# Mutational analysis of a nanobody designed against a glutaredoxin domain-containing protein

The target was a glutaredoxin domain-containing protein from Pentapetalae.

Target sequence: MDLITSMVAERPVVIFSKSTCCLSHSMTTLIRSFGANPTIYELDEMTNGQPIESALLQMGCQPSVPAVFIGQKFIGGSKRVMSLHLRNELVPLLINARAIWI

Starting nanobody (VHH), numbered sequentially rather than by an antibody scheme: QVQLQESGGGLVQAGGSLRLSCTVSGRTINDDSVGWFRQAAGKGREFVAAMRVRYGRTYHTDSVKGRFTISKDSAKNTMYLQMNSLKPEDTAVYYCAHRESSSETRKTQEGVNWGQGTQVTVSS

The two are predicted to dock like this:
Amino acid sequence: MDLITSMVAERPVVIFSKSTCCLSHSMTTLIRSFGANPTIYELDEMTNGQPIESALLQMGCQPSVPAVFIGQKFIGGSKRVMSLHLRNELVPLLINARAIWI
Amino acid sequence: QVQLQESGGGLVQAGGSLRLSCTVSGRTINDDSVGWFRQAAGKGREFVAAMRVRYGRTYHTDSVKGRFTISKDSAKNTMYLQMNSLKPEDTAVYYCAHRESSSETRKTQEGVNWGQGTQVTVSS
Repeated sequence: MDLITSMVAERPVVIFSKSTCCLSHSMTTLIRSFGANPTIYELDEMTNGQPIESALLQMGCQPSVPAVFIGQKFIGGSKRVMSLHLRNELVPLLINARAIWI
Repeated sequence: QVQLQESGGGLVQAGGSLRLSCTVSGRTINDDSVGWFRQAAGKGREFVAAMRVRYGRTYHTDSVKGRFTISKDSAKNTMYLQMNSLKPEDTAVYYCAHRESSSETRKTQEGVNWGQGTQVTVSS
């Protein structure tokens, strides 16, 4: 989607979130714990949040938040991110995106 | 002053193996992070594998997982990258990277040391 692509461009880590979503905040905390500085879009606080949410759903992100992008690539929601973390695959993605160093 | 010396690069046929070495001088690496990055012609430098040496925690990028193994020899202050089942897309200059990790912080590039690189060429 042109909208999502523009929102993640030139940003190492992007998390689409809602201010009321505990799971989104947990993902933000996890990513920050590695030293990354993610860009957070709180969809429920944005006037164009609904089109963004629709685009995320069309990409197959269900539930629509959290949606995590690393290196401009859609990584997934909380289940996928946690799975990568437990397999020690999350940190390499952050390093390749230049979000953190070794 | 920390210095890194890579070795072990060369020309190999697809399916072959190479072992890269990175010897660190100027400090004992027991509390450090040491790893490997690679840069193919016309592309950016990408992460390959690293070890947080103190506890032996390792990381591998997805495209090399199961084929490359990072290991250490603490007596020689040396890290190794064993590369098996090599493919032409593994062709690149491989760089050893070192960072002091006394506080485990990953927020800055300060303190990262790089080797000169060693060429790995995999022919089909």

All structures and changes in binding described here were derived from computational modelling of the interface, and none was measured.

## Round 1: G35R

The G35R substitution reduced predicted affinity relative to the reference, meaning the best design so far and initially the starting nanobody. Binder G35, in CDR1, had grazed I102, the last residue of the target sequence. With arginine, the complex could not be modelled reliably, possibly because a long, charged side chain did not fit the space left by glycine.

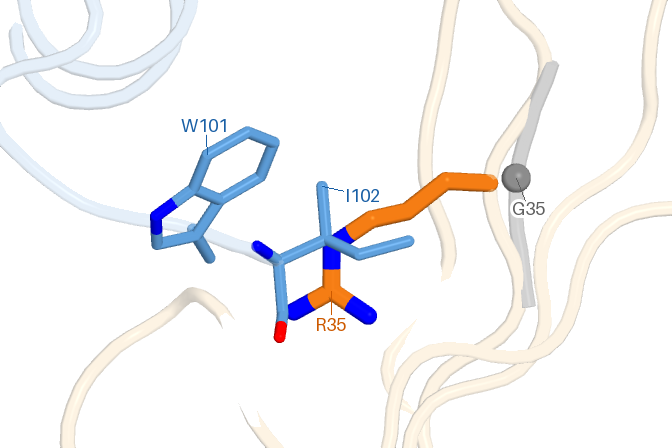
G35R laid onto the reference pose near target W101 and I102, with the old side chain in gray, the new one in orange and target residues in blue. The close-ups each come from a single predicted structure, whose polar contacts are dashed; the description keeps to bonds found in a majority of the models.

## Round 2: G35K/A50G/A97L

For the G35K/A50G/A97L variant, binding was predicted to deteriorate. All three binder positions bordered target I102: A50 in CDR2 rested against it, while G35 and the CDR3 residue A97 made marginal contact. No dependable binding geometry emerged. Added bulk at 35 and 97 may have crowded the isoleucine as glycine at 50 removed a supporting methyl group, but these effects could not be separated.

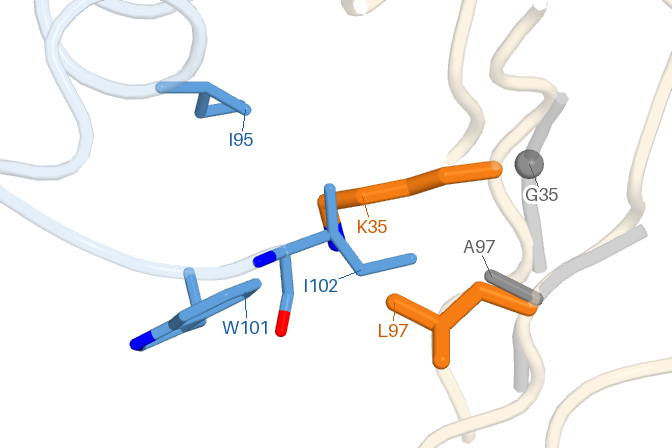
G35K and A97L laid onto the reference pose, with target I95, W101 and I102.

## Round 3: Y59R

Modelled binding after Y59R was weaker. Binder Y59, in CDR2, had lain against target N88 and the helical residues V91 and P92, whereas the variant's placement was uncertain. A flexible, charged side chain was probably a poor substitute for an aromatic ring on this largely nonpolar patch.

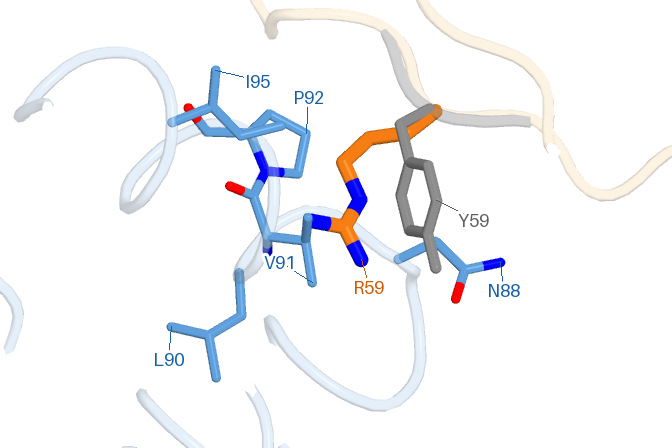
Y59R laid onto the reference pose, with target N88, L90, V91, P92 and I95.

## Round 4: R52D

Relative to the reference, R52D made the computed interaction neither appreciably stronger nor weaker. Binder R52, in CDR2, had only brushed target W101 and I102, and aspartate made no consistent contact. Tolerance of a charge reversal suggested that the position contributed little in the starting design. The mutation was not retained.

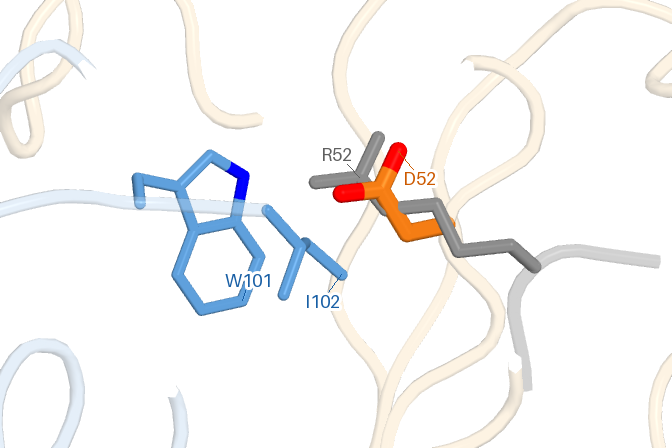
R52D with target W101 and I102.

## Round 5: Y59S

The complex bearing Y59S was predicted to be looser than the reference complex. Serine kept a hydroxyl group but lacked the ring that had covered target N88, V91 and P92, and the variant could not be positioned with confidence. A short polar side chain presumably could not span the same surface.

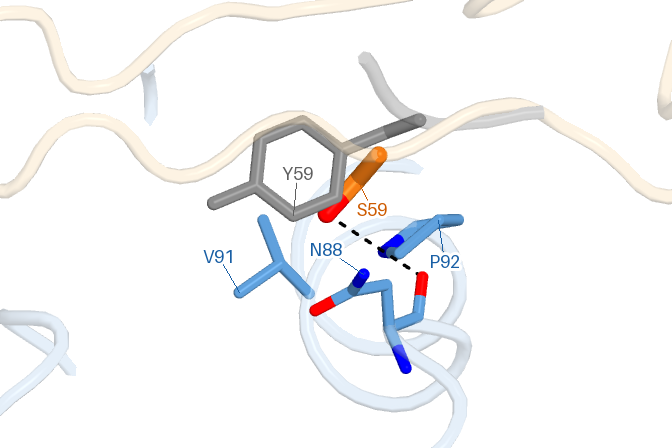
Y59S with target N88, V91 and P92.

## Round 6: Y59H

With Y59H, predicted affinity was diminished versus the reference. Histidine preserved an aromatic ring, yet no reliable model showed it taking over the contacts with target N88, V91 and P92. Aromatic character alone therefore seemed insufficient, and the larger, more hydrophobic ring of tyrosine may have mattered.

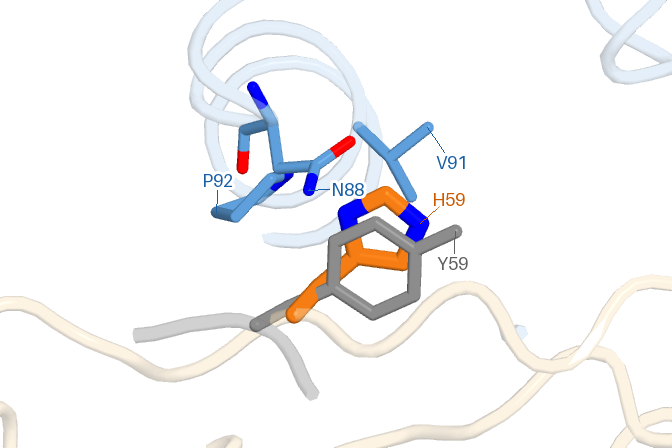
Y59H with target N88, V91 and P92.

## Round 7: Q109N

The Q109N substitution lowered computed affinity for the target. Binder Q109, in CDR3, had rested against target W101, and the variant's binding mode was unresolved. Because asparagine carries the same amide on a chain shorter by one methylene, the result pointed to a need for reach or packing surface beside the tryptophan.

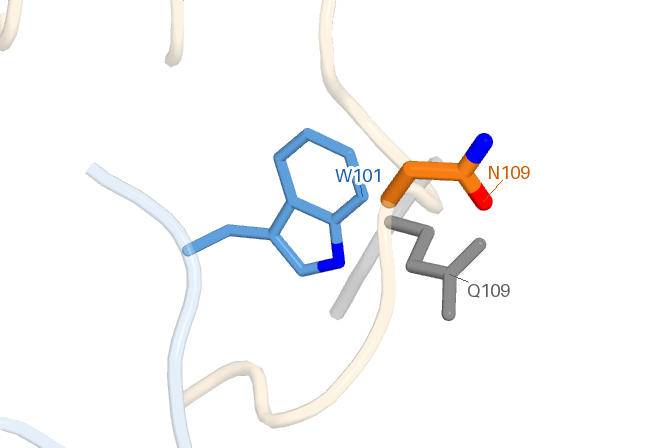
Q109N with target W101.

## Round 8: A50F

For the A50F variant, binding was expected to persist essentially unchanged. Binder A50 had contacted target I102, and phenylalanine extended this contact to V91 and I95 on the target helix. The contacts did not explain why the added hydrophobic packing brought no benefit. Alanine was kept.

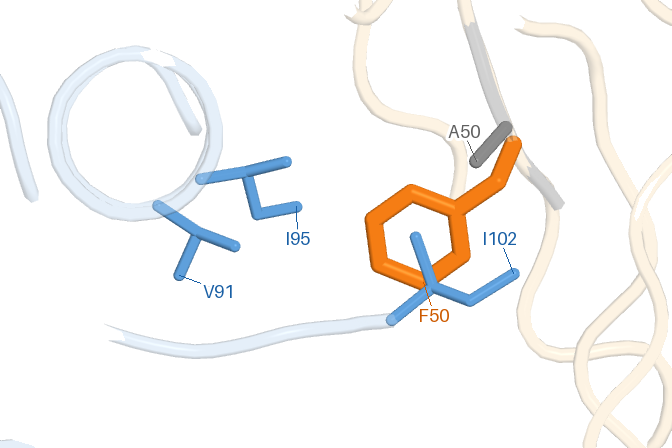
A50F with target V91, I95 and I102.

## Round 9: A50W

Predicted binding after A50W was weaker. The alanine beside target I102 gave way to a bulky indole, and no well-defined complex was obtained. Since phenylalanine had been tolerated, the site apparently accepted a single ring but not the size or shape of tryptophan.

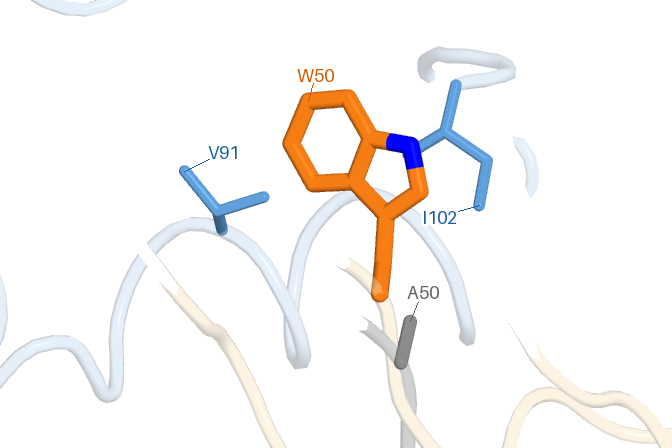
A50W with target V91 and I102.

## Round 10: G35N

Relative to the reference, G35N weakened the modelled interaction. An amide was introduced where binder G35 had lightly touched target I102, and the nanobody's orientation became uncertain. Together with G35R, this suggested that even an uncharged, medium-sized side chain was too large or too polar here.

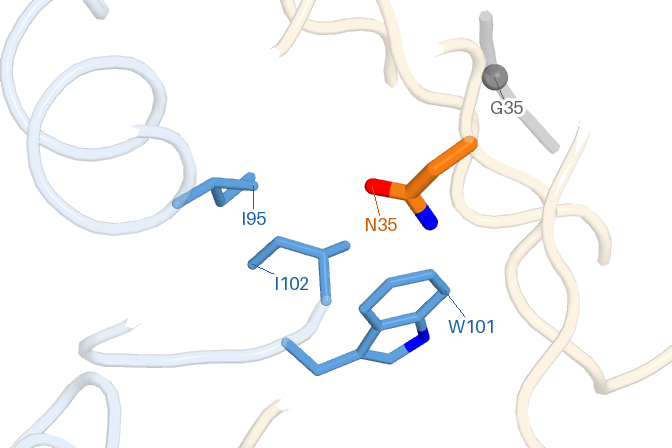
Binder G35N with target I95, W101 and I102.

## Round 11: G35A

The complex bearing G35A was predicted to be about as tight as the reference complex. The new methyl group made fuller contact with target I102, while binder framework residue F47 lost its own contact with that isoleucine. One contact may simply have offset the other, and position 35 appeared to accommodate only very small residues. The starting design remained the reference.

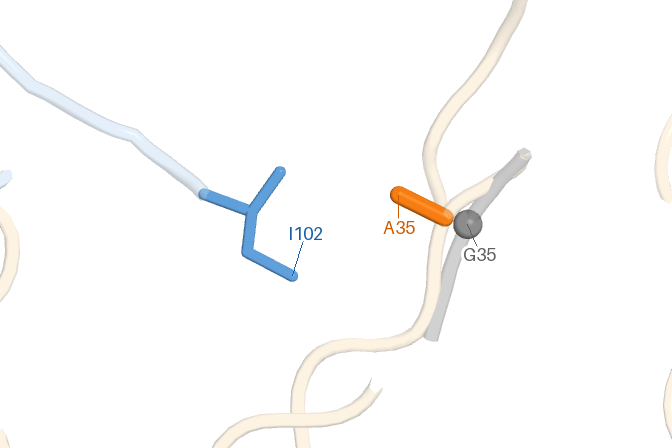
Binder G35A with target I102, the reference binder being laid onto the new pose.

## Round 12: Y59N/R106F/Q109V

With Y59N/R106F/Q109V, computed affinity fell below that of the reference. Binder Y59 had covered target N88, V91 and P92, and Q109 had contacted target W101. Binder R106, in CDR3, had skimmed target F34, I100 and W101. The new contacts could not be established. The loss was consistent with the earlier sensitivity of positions 59 and 109, but could not be assigned to any one mutation.

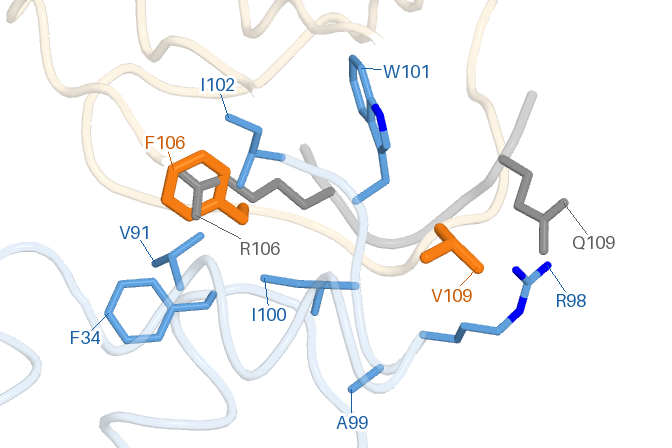
R106F and Q109V with target F34, V91 and R98 through I102.

## Round 13: S33N/R99K/K107M

The S33N/R99K/K107M substitutions enhanced predicted affinity, and the variant became the reference. In CDR1, N33 kept the contact that serine had made with target I102 and added a hydrogen bond to its backbone. In CDR3, K99 stayed against target I102 but lacked the backbone hydrogen bond made by arginine. Binder K107 had contacted target G35, whereas M107 lay against target A99.

The unchanged binder residue R52 also became engaged, resting on target F34 and hydrogen bonding to the backbones of F34 and I102. The longer reach of asparagine, the nonpolar pairing of methionine with alanine and the recruitment of R52 could all have contributed, although this round did not distinguish among them.

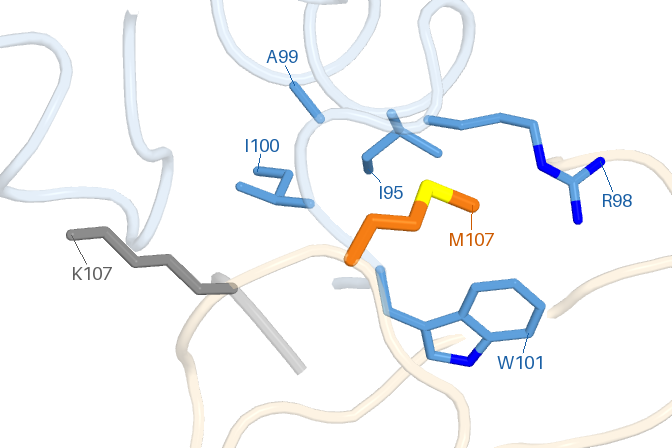
K107M with target I95 and R98 through W101, the earlier binder being laid onto the new pose.

## Round 14: R52Y/T58D/T105L

For the R52Y/T58D/T105L variant, binding was predicted to deteriorate sharply. Binder R52 had been hydrogen bonded to the backbones of target F34 and I102. Binder T58, in CDR2, had only grazed target N88, and T105, in CDR3, had no persistent partner. The variant yielded no trustworthy arrangement. Loss of the arginine's hydrogen bonds was a plausible cause, since they had been absent when R52D was tolerated, but the other two mutations could not be excluded.

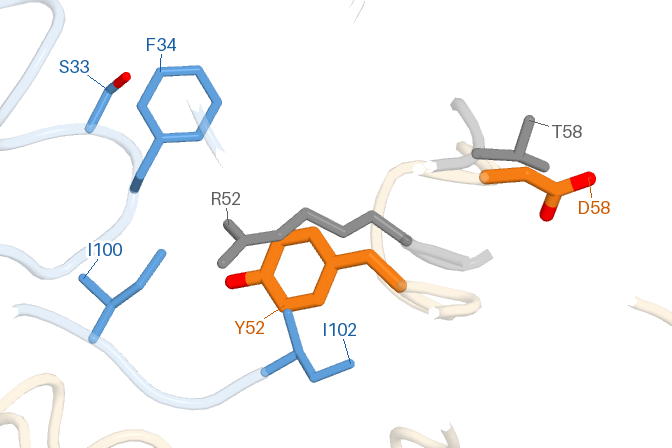
R52Y and T58D with target S33, F34, I100 and I102.

## Round 15: Y59R

Modelled binding after Y59R, now made in the round 13 reference, was much weaker. Tyrosine had still covered target N88, V91 and P92, and arginine again left the complex poorly defined. The gains in other loops had apparently not relieved the dependence on this ring.

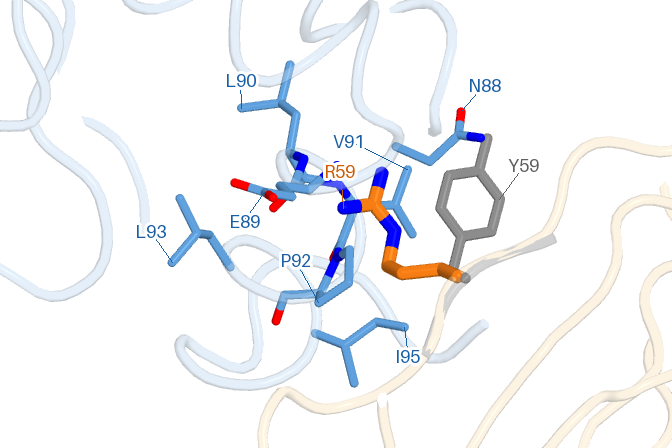
Y59R laid onto the reference pose, with target N88 through L93 and I95.

## Round 16: V112L

Relative to the reference, V112L strengthened the computed interaction, and the mutation was carried forward. Both valine and leucine at this CDR3 position lay against target W101, so no new partner accounted for the gain. Leucine, longer by one carbon and branched farther from the backbone, may have fitted the indole surface more closely.

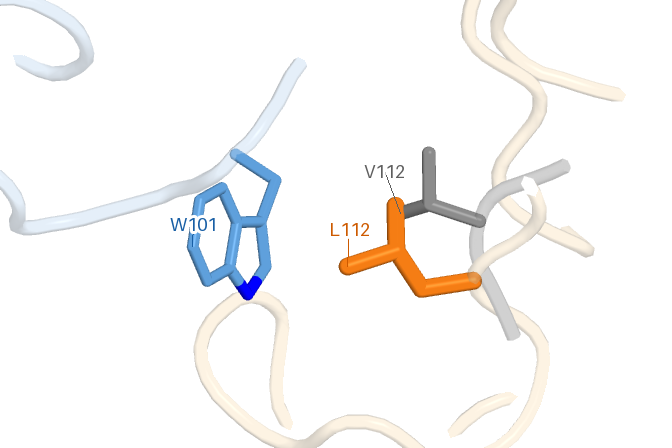
V112L with target W101.

## Round 17: R57Q

The complex bearing R57Q was predicted to be tighter, and this variant became the reference. Binder R57, in CDR2, had formed a hydrogen bond with target N88, whereas glutamine had no lasting contact and the nanobody shifted on the target. Binder framework residue F37 exchanged target I102 for W101, and F47 gained packing and a backbone hydrogen bond with target N96. Binder R52 lost its packing and hydrogen bond with target F34.

The benefit was therefore probably indirect. Releasing the arginine's hydrogen bond may have allowed the framework aromatics to settle more favorably against the target helix and the loop following it.

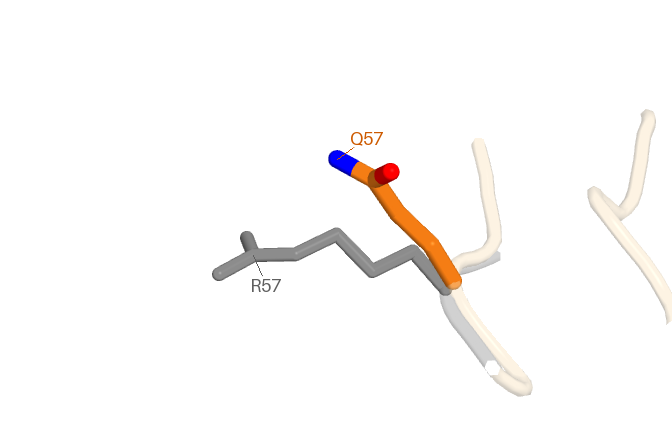
R57Q with the earlier binder laid onto the new pose and no target residue near enough to be drawn.

## Round 18: N33S

With N33S, predicted affinity was greatly diminished versus the reference, and asparagine was retained. Binder N33 had contacted target I102 and hydrogen bonded to its backbone, and restoring the original serine left no convincing model of the complex. This reversion isolated one mutation from round 13 and showed its importance in the current background. Serine was probably too short to supply the same hydrogen bond.

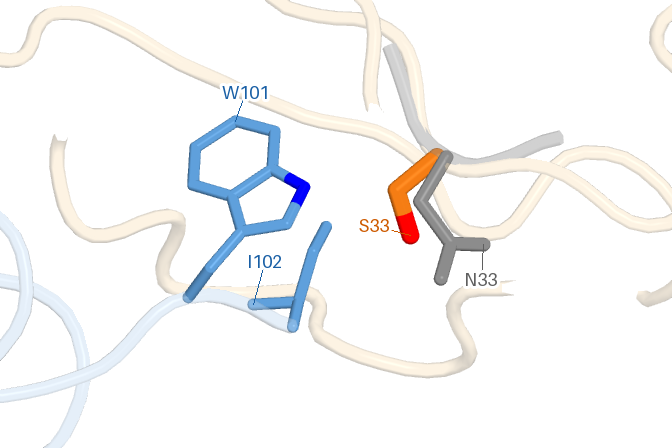
Binder N33S laid onto the reference pose, with target W101 and I102.

## Final design and predicted preferences of the target

The best design was the round 17 variant, S33N/R57Q/R99K/K107M/V112L. It was predicted to bind far better than the starting nanobody, and its interface was modelled with moderate confidence.

Final sequence: QVQLQESGGGLVQAGGSLRLSCTVSGRTINDDNVGWFRQAAGKGREFVAAMRVRYGQTYHTDSVKGRFTISKDSAKNTMYLQMNSLKPEDTAVYYCAHKESSSETRMTQEGLNWGQGTQVTVSS

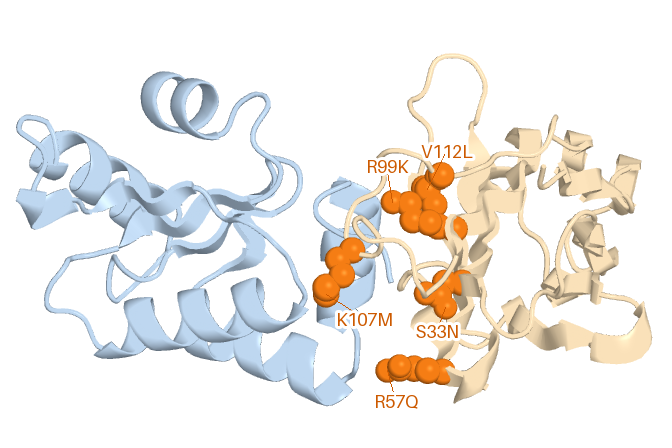
The final complex, with the target in pale blue, the binder in pale orange and side chains that differ from the start as orange spheres.

The predictions favored a binder that surrounded target W101 and I102 with close packing while hydrogen bonding to the nearby backbone. In the final model, binder F37, A50, K99, Q109 and L112 contacted target W101, with leucine preferred to valine at 112 and glutamine to asparagine at 109. Binder N33 and R106 hydrogen bonded to the backbone of target I102, and Q109 to that of target I95 and I100. Asparagine at 33 was strongly favored over serine. Binder R52 lay against target I102, and M107 rested on target F34 and G35 while pairing its backbone with that of target W101, although neither residue's contribution to this arrangement was isolated.

Along the target helix, the predictions favored aromatic cover. Binder F37 contacted target I95, F47 covered target P92, I95 and N96, and Y59 bridged target V91 and I102. Tyrosine at 59 outperformed every replacement tried. The framework aromatics, like the salt bridge between binder K65 and target E89, were not tested by mutation.

The predictions disfavored anything tried that was larger than alanine at binder position 35, tryptophan at 50, smaller or charged residues at 59, and shorter side chains at 33 and 109. Nor did they reward contacts for their own sake: extra packing from phenylalanine at 50 brought no gain, whereas giving up the hydrogen bond at 57 accompanied a shifted pose and stronger predicted binding.